Researcher: The target is a DinB-like domain-containing protein from Chloroflexota: MTSTQEKITVTRDELFAHLNTTVAQFIELYQHIPNPEAVQVDAWTAKNVLCHVTFWHESFARNVRDLVNDIPPRPLKGRYADLNQQCFAEMDPLPIETILQRFSNAQDTIRANVFNPKLTLIPYKKGSRDYTPEEHLYIVTEHVQDHLQTIKKIISRRKA

The starting nanobody, numbered sequentially along its chain, is: QVQLVESGGGLVQPGGSLRLSCAASGFIFEDYTMNWYRQVPGQGLEWVTSIEPSGDIDYADSVKGRFTVSRDNPKSTVSLQMNSLKPEDTGVYYCMALGPYGVIGKHWGQGTQVTVSS

The predicted pose of the binder on its target:
């Protein structure tokens, strides 16, 4: 039985473990979607969703790595709409397998760096506030989890 | 519990002005993109303006130069100053909040009526 304090306090290790599980589930889901370009998720295809999640995962990974290596991080800048268009222009032509590998590589980079004790605040997006590693891990996990559950629901309805 | 409450609507003559306000609670307001939408009679829901945490702002072409959005993060409010109002601006105005990445935690207010009529 955990202490009351441990129930309200989630460690960086626990937050990363949750992210890692969610990322693995997201990758596994896409390995079993035969044609993500044909699966509609509101205004986007399932492939667009994968590109979007990967684009932001790479941004988080890059910022963490740069901070650990004493390189000034370069968080993404601009409106969400413009960044999404940039993302799709760069990534939509790529094979699914390539995008999945990029997502996996970004996760490996996060794993290698996010526990470094020099990390205090990690930028997310230019002009937004910076997050602690714990906040950032939580928010990125919610992002991936939300998309994962949305796509699972759509696919489940087609099979039932 | 997330809550968005719009206020400031009313009846105004063409050429007049109104200032709408949206009070937010139940989330970290400074992390959210705040949006205004409107439901115009006989038309669908129309996006009006967005203001991101960075301060980046965008407007629908139909309101550029007449409407100004602003946010007050300490007070958790977003405001819409509407000038040079036209009858076609009549509608129910909704505040909508989008969380980080522009997708997490979408929340809608209940709306406030704006009527532009002689």

Modeller: All structures and outcomes here are computed predictions of the binding interface, not measurements.

Researcher: What do Y101D and G102T do in the binder's CDR3? Y101 packs against target W56, Y124, I139, V140 and H143, and its backbone hydrogen-bonds to Y80 and Y124. G102 only grazes target Y80.

Modeller: The pair is predicted to be very harmful, leaving no reliable binding pose. Aspartate probably suits that largely hydrophobic pocket poorly, and threonine may crowd Y80, but their effects can't be separated. The starting design remains our template.

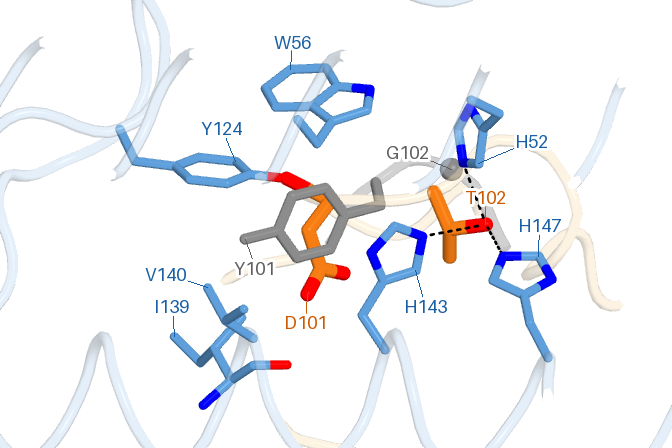
Y101D and G102T near target W56, Y124, I139 and H143, with old side chains gray, new ones orange and target residues blue. Dashes in these pictures mark polar contacts in a single prediction; the description keeps to bonds found in a majority of the models.

Researcher: How about E52P, P100S and Y101F? E52, in CDR2, rests against target R79 and Y80, hydrogen-bonds to the Y80 backbone and forms a salt bridge with K125. P100 touches target Y124 and I139, beside Y101's pocket.

Modeller: The calculation strongly disfavors this mutant and cannot place it with confidence. Proline can't reproduce glutamate's polar bonds, and serine may loosen CDR3, though any of the three mutations could contribute.

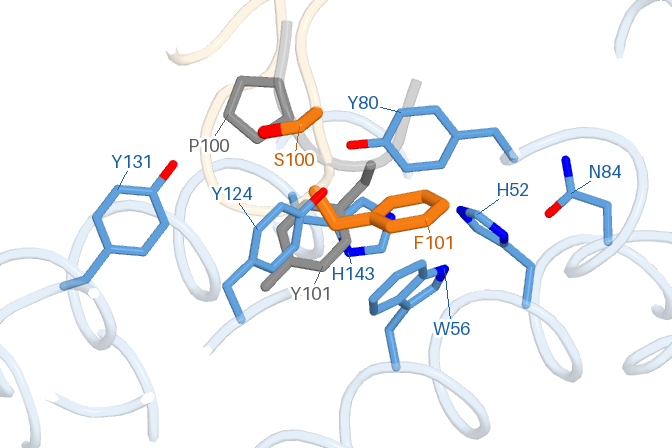
Y101F and P100S, overlaid on the template's pose, near target W56, Y80, Y124 and H143.

Researcher: And E30Q, D56S and I104T? E30, in CDR1, forms a salt bridge with target R129. D56, in CDR2, leans on target R79, and I104, in CDR3, on target E142 and H143.

Modeller: Together they are predicted to stabilize the complex, and all three enter the template. Q30 and S56 only brush their arginines, while T104 meets target H143, D146 and H147. Binder V103 gains contact with target W44, and the G105 backbone hydrogen-bonds to target D146. A smaller, polar residue at 104 may let the loop settle closer, but no mutation can be credited alone.

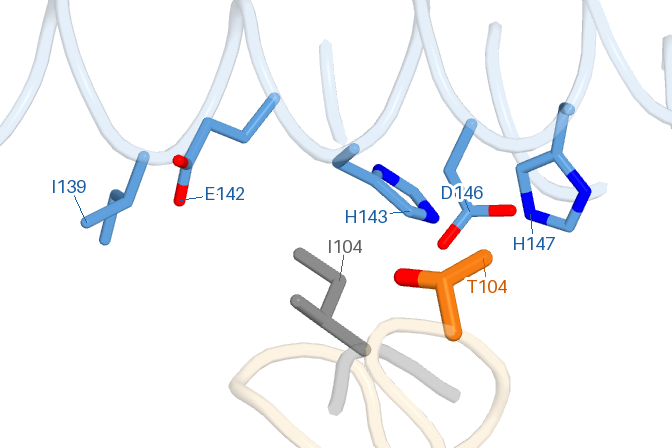
I104T beside target E142, H143, D146 and H147.

Researcher: What if E52I and G102T accompany T104I? That changes the glutamate bonded to target Y80 and K125, the glycine beside Y80, and the threonine against H143, D146 and H147.

Modeller: The mutant is predicted to be severely destabilizing, with no dependable pose. The starting design accommodates I104, so I suspect the lost glutamate bonds or crowding at 102 more.

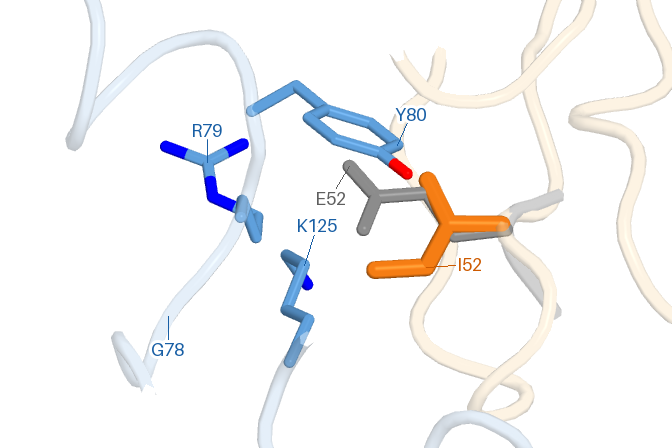
E52I, overlaid on the template's pose, near target R79, Y80 and K125.

Researcher: What about S54R alone? This CDR2 serine sits against target G127.

Modeller: It is heavily disfavored by the calculation, and no convincing pose emerges. Arginine is probably too large there, and it brings positive charge toward a target loop already carrying K125, K126 and R129.

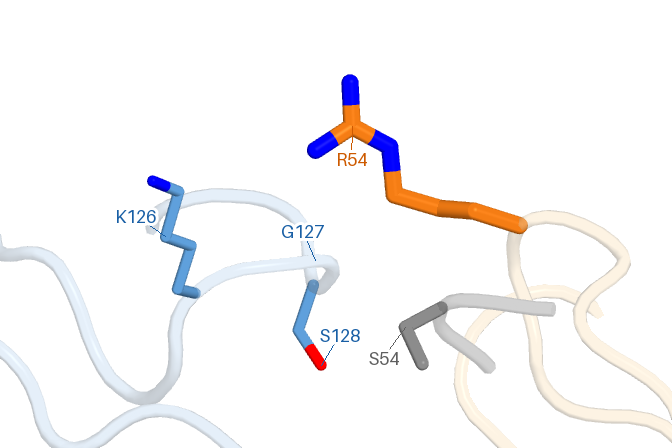
S54R beside target K126, G127 and S128.

Researcher: Is there room for G102S, where the glycine just skims target Y80?

Modeller: Even this small addition is predicted to be very harmful. Serine packs against Y80, but binder T104 loses target H147, and G105 loses its backbone bond to target D146. The loop seems to need glycine's small size or backbone freedom to seat the residues that follow.

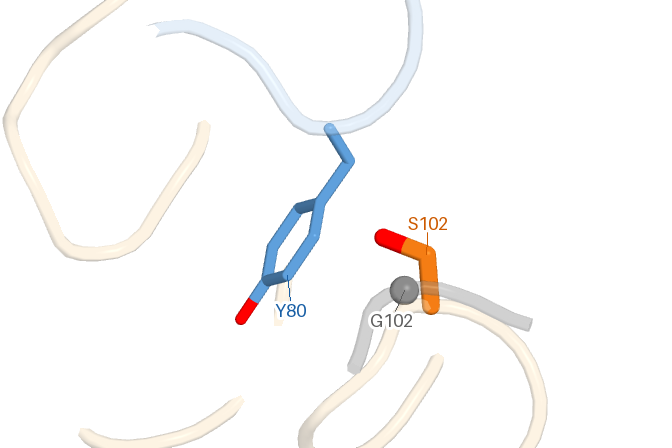
G102S next to target Y80.

Researcher: What does E52Y do, replacing the glutamate that contacts target R79, Y80 and K125?

Modeller: It is predicted to destabilize the complex greatly, and the pose becomes uncertain. This single mutation suggests that the site wants glutamate's charge and hydrogen bonding, or lacks room for a ring. Either would also count against the earlier mutations here or fit with their outcomes.

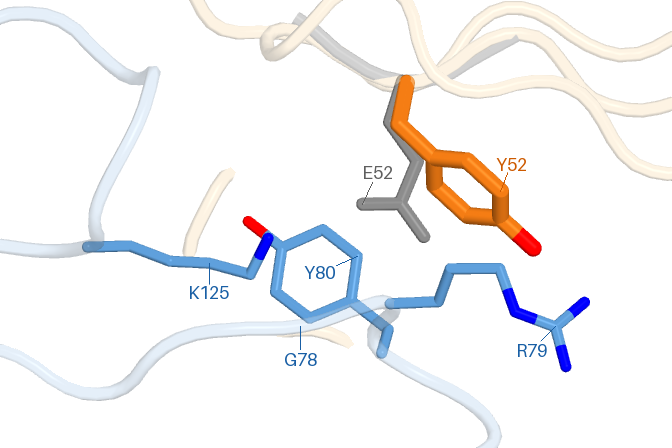
E52Y, overlaid on the template's pose, near target R79, Y80 and K125.

Researcher: Take D31G, S56A and Y101R. D31, in CDR1, forms a salt bridge with target R129 and both touches and hydrogen-bonds to Y131. S56 lightly touches target R79, and Y101 fills the pocket by target W56.

Modeller: The calculation finds no trustworthy pose and strongly disfavors the combination. Removing D31's carboxylate and putting a charge in the pocket are both plausible causes. It says little about S56A.

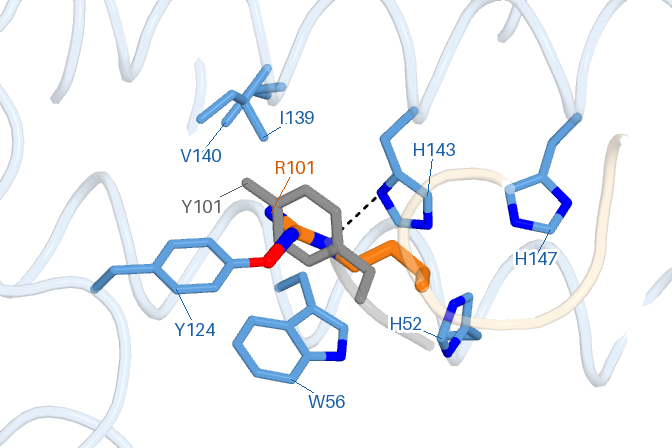
Y101R among target W56, Y124, I139, V140 and H143.

Researcher: Suppose Y101K and G102Y shift the aromatic ring one place along, from the pocket position to the one bordering target Y80?

Modeller: That is predicted to be highly harmful, with no well-defined pose. Lysine is probably a poor substitute for the ring, and tyrosine is bulky for a position where even serine is disfavored.

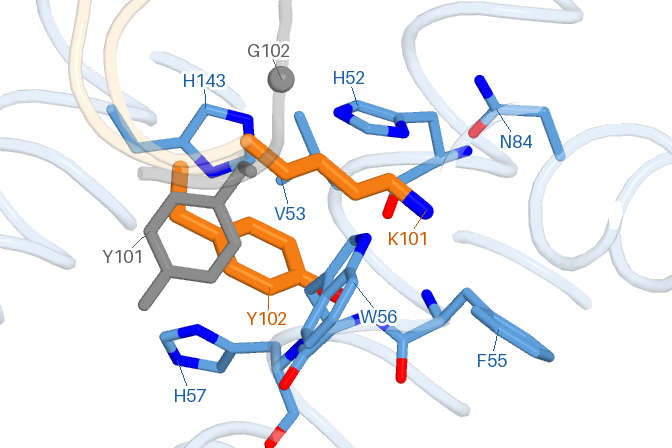
Y101K and G102Y, overlaid on the template's pose, near target H52, W56, N84 and H143.

Researcher: How do I28W and P53D fare? I28, in CDR1, hardly reaches target R129, and P53, in CDR2, only skims target G127 and S128.

Modeller: The calculation favors them, and the template takes both. W28 lies against target Q5, I8, E135, Y138 and I139 and hydrogen-bonds to the T4 backbone. D53 forms a salt bridge with target K125 and a hydrogen bond with S128. Binder D31 gains packing against target R129, while P100 loses target Y124. The broad indole and the complementary charge could each help, since both replace marginal contacts.

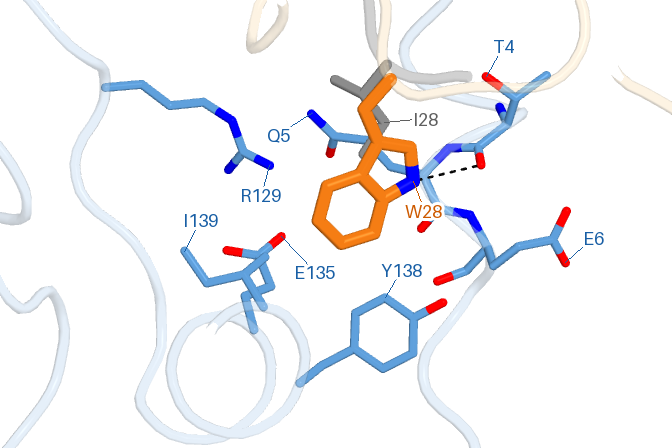
I28W near target T4, Q5, E135, Y138 and I139.

Researcher: What about Y101F with T104L? Each removes a hydroxyl, one in the pocket by target W56 and one beside target H143, D146 and H147.

Modeller: A large destabilization of the complex is predicted. F101 keeps the pocket packing but loses the backbone bond to target Y80. L104 touches only target H147, which binder V103 no longer reaches. CDR3 appears to sit differently, though either mutation could be responsible.

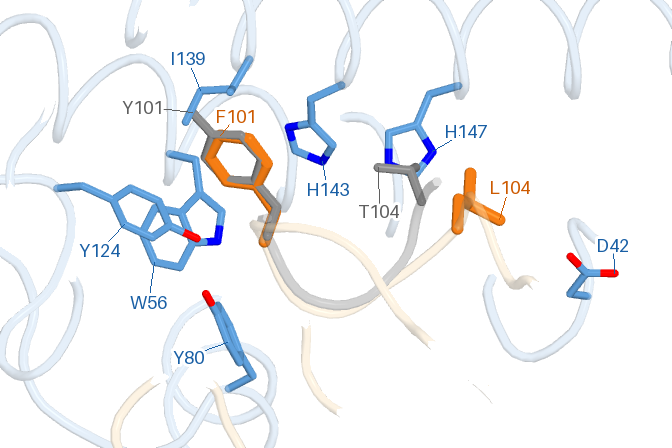
Y101F and T104L with target W56, Y80, Y124, H143 and H147.

Researcher: And D31N, at the aspartate that packs against target R129 and Y131 and pairs with the arginine's charge?

Modeller: Despite the similar shape, it is predicted to be very harmful. N31 has no salt bridge and only grazes target Y131 and I139. Elsewhere, binder Y101 switches a backbone bond from target Y80 to N84 and loses I139, S56 leaves target R79, and D53 gains Y80. The charge at 31 likely helps position the whole interface.

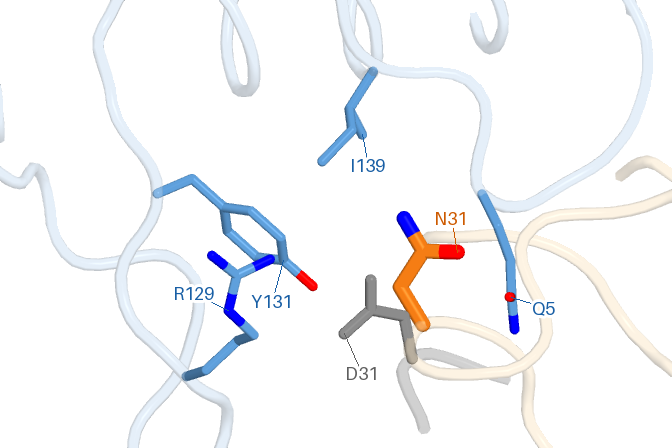
D31N near target R129, Y131 and I139.

Researcher: What happens with Q30D and V103W? Q30 now rests on target R129, and V103 on target W44 and H147.

Modeller: They are sharply disfavored by the calculation. D30 makes no lasting target contact, W103 keeps W44 but not H147, and binder S56 loses target R79. Aspartate may be too short to reach, and tryptophan too large to fit as valine does.

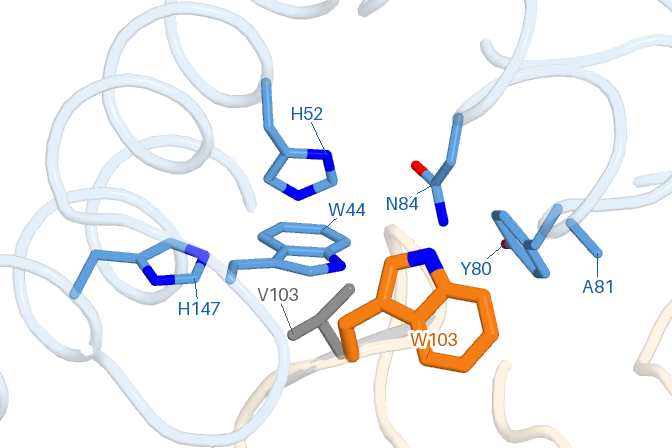
V103W near target W44, H52, Y80 and H147.

Researcher: Consider F27V, D31Y and Y101Q. F27, in CDR1, just brushes target T4, D31 pairs with target R129, and Y101 occupies its pocket.

Modeller: This mutant is predicted to be deeply destabilizing and has no credible pose. Losing the charge at 31 may be enough, judging from D31N, and the pocket loses its ring too. F27V's share is unknown.

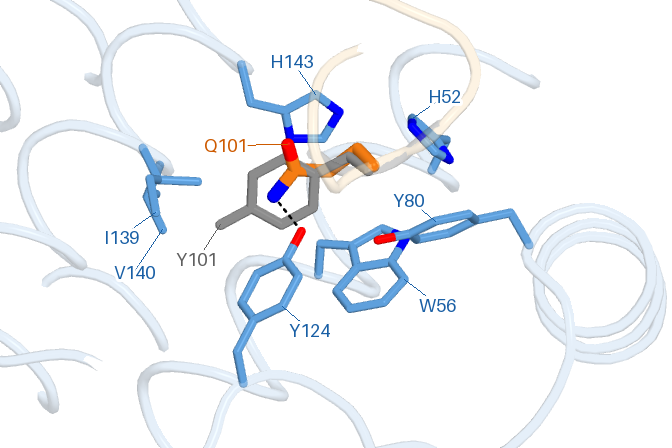
Y101Q among target W56, Y80, Y124, I139 and H143.

Researcher: What about G105Q in CDR3, where the glycine's backbone hydrogen-bonds to target D146?

Modeller: That mutation is predicted to be helpful and joins the template. Q105 keeps the backbone bond and adds packing against D146. Unlike 102, this position seems to have space for a side chain, which extends the contact surface.

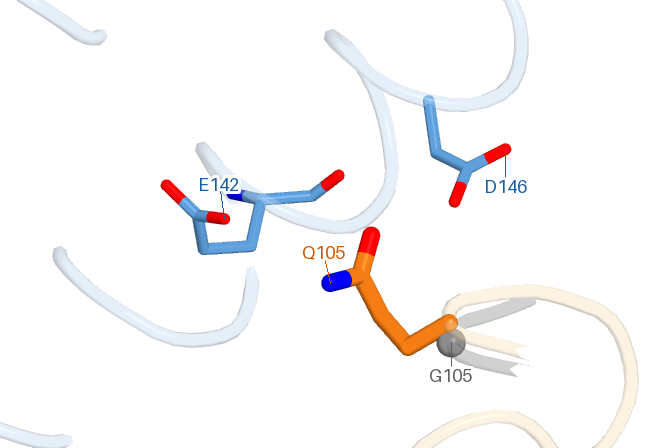
G105Q beside target E142 and D146.

Researcher: How do Y101F and T104L behave on this template, with Q30L added? The original residues contact the target's W56 pocket, its H143, D146 and H147 patch, and R129, respectively.

Modeller: The calculation disfavors them by a wide margin. L30 only grazes target T2 and R129, F101 again lacks the bond to Y80, and L104 misses H143. Binder P100 loses target I139, V103 trades target H147 for H52, and the salt bridge to target K125 passes from D53 to E52. The shared pair of mutations probably unsettles CDR3 in both mutants.

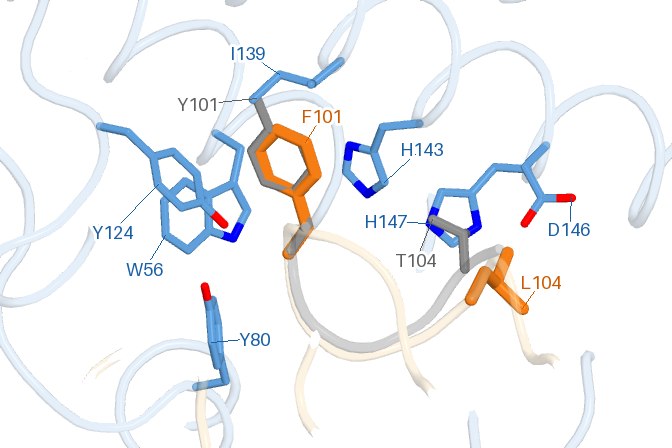
Y101F and T104L with target W56, Y80, H143, D146 and H147.

Researcher: And D58T, Y101S and Q105L? D58, in CDR2, forms a salt bridge with target R79, Y101 fills the pocket, and Q105 lies against target D146.

Modeller: They are predicted to do substantial harm. T58 touches R79 without the charge pairing, while L105 keeps the D146 contacts. S101 hydrogen-bonds to target H143 and, through its backbone, to N84 and Y124, but packs only against W56. Binder W28 also loses a hydrogen bond to the target E6 backbone. The emptied pocket and lost salt bridge probably outweigh the new bonds.

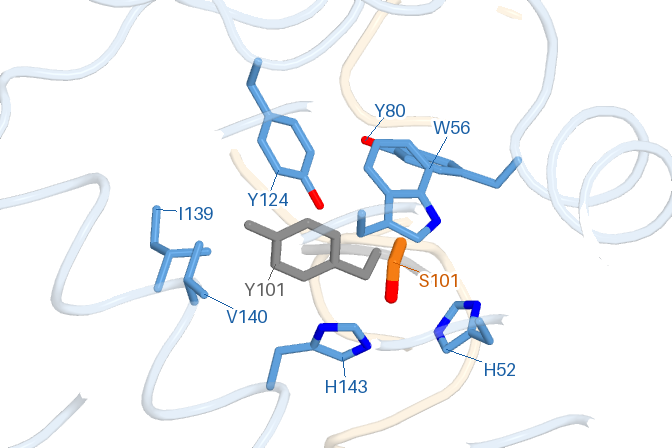
Y101S among target W56, Y124, I139, V140 and H143.

Researcher: What does G102D do at the glycine bordering target Y80?

Modeller: It is predicted to destabilize the complex badly. D102 packs against Y80, but binder Y101 loses its backbone bond to that residue and T104 loses target H143. As with serine, a side chain here seems to displace neighboring contacts.

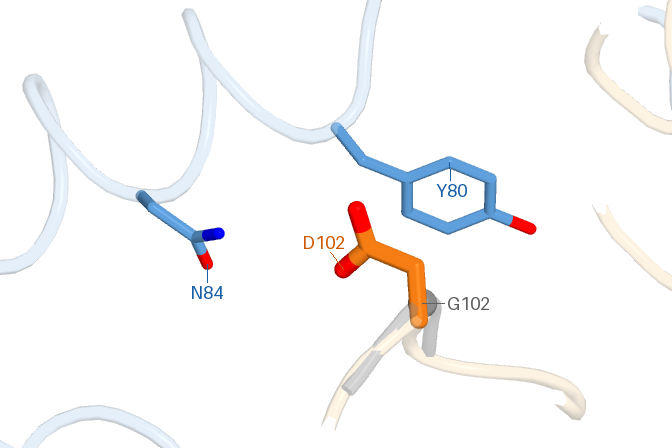
G102D near target Y80 and N84.

Researcher: Which design comes out best, and what does this target want?

Modeller: The template carrying I28W, E30Q, P53D, D56S, I104T and G105Q is strongly favored over the start, with a confidently predicted interface: QVQLVESGGGLVQPGGSLRLSCAASGFWFQDYTMNWYRQVPGQGLEWVTSIEDSGSIDYADSVKGRFTVSRDNPKSTVSLQMNSLKPEDTGVYYCMALGPYGVTQKHWGQGTQVTVSS

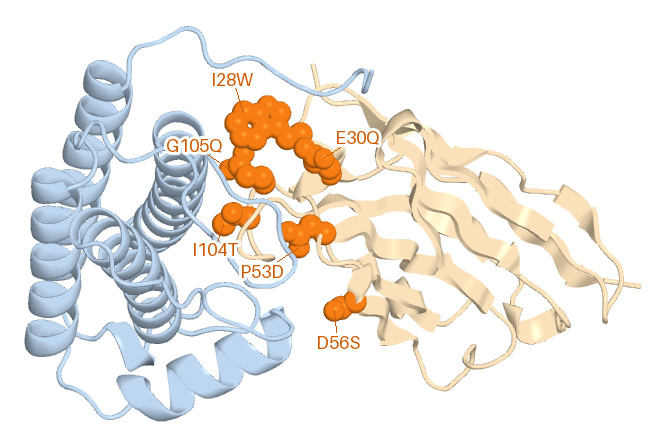
The final complex, with the target pale blue, the binder pale orange and side chains that differ from the start as orange spheres.

Modeller: The predictions favor aromatic anchors, with binder Y101 in the pocket of target W56, Y124, I139, V140 and H143, and W28 against target I8, Y138 and I139. Neither position is tested alone, but every mutant replacing Y101 is disfavored.

They also favor acidic binder residues facing the target's basic loops: D31 at R129, D53 at K125, D58 at R79, and E52 by R79 and Y80. Single mutations support D31 and E52 most directly, whereas 30 and 56 can be neutral.

In CDR3, the preference is for glycine at 102, compact V103 and T104 against target H147, and Q105 against target D146. The predictions argue against a side chain at 102, arginine at 54, neutralizing D31, or putting small or charged residues in Y101's pocket.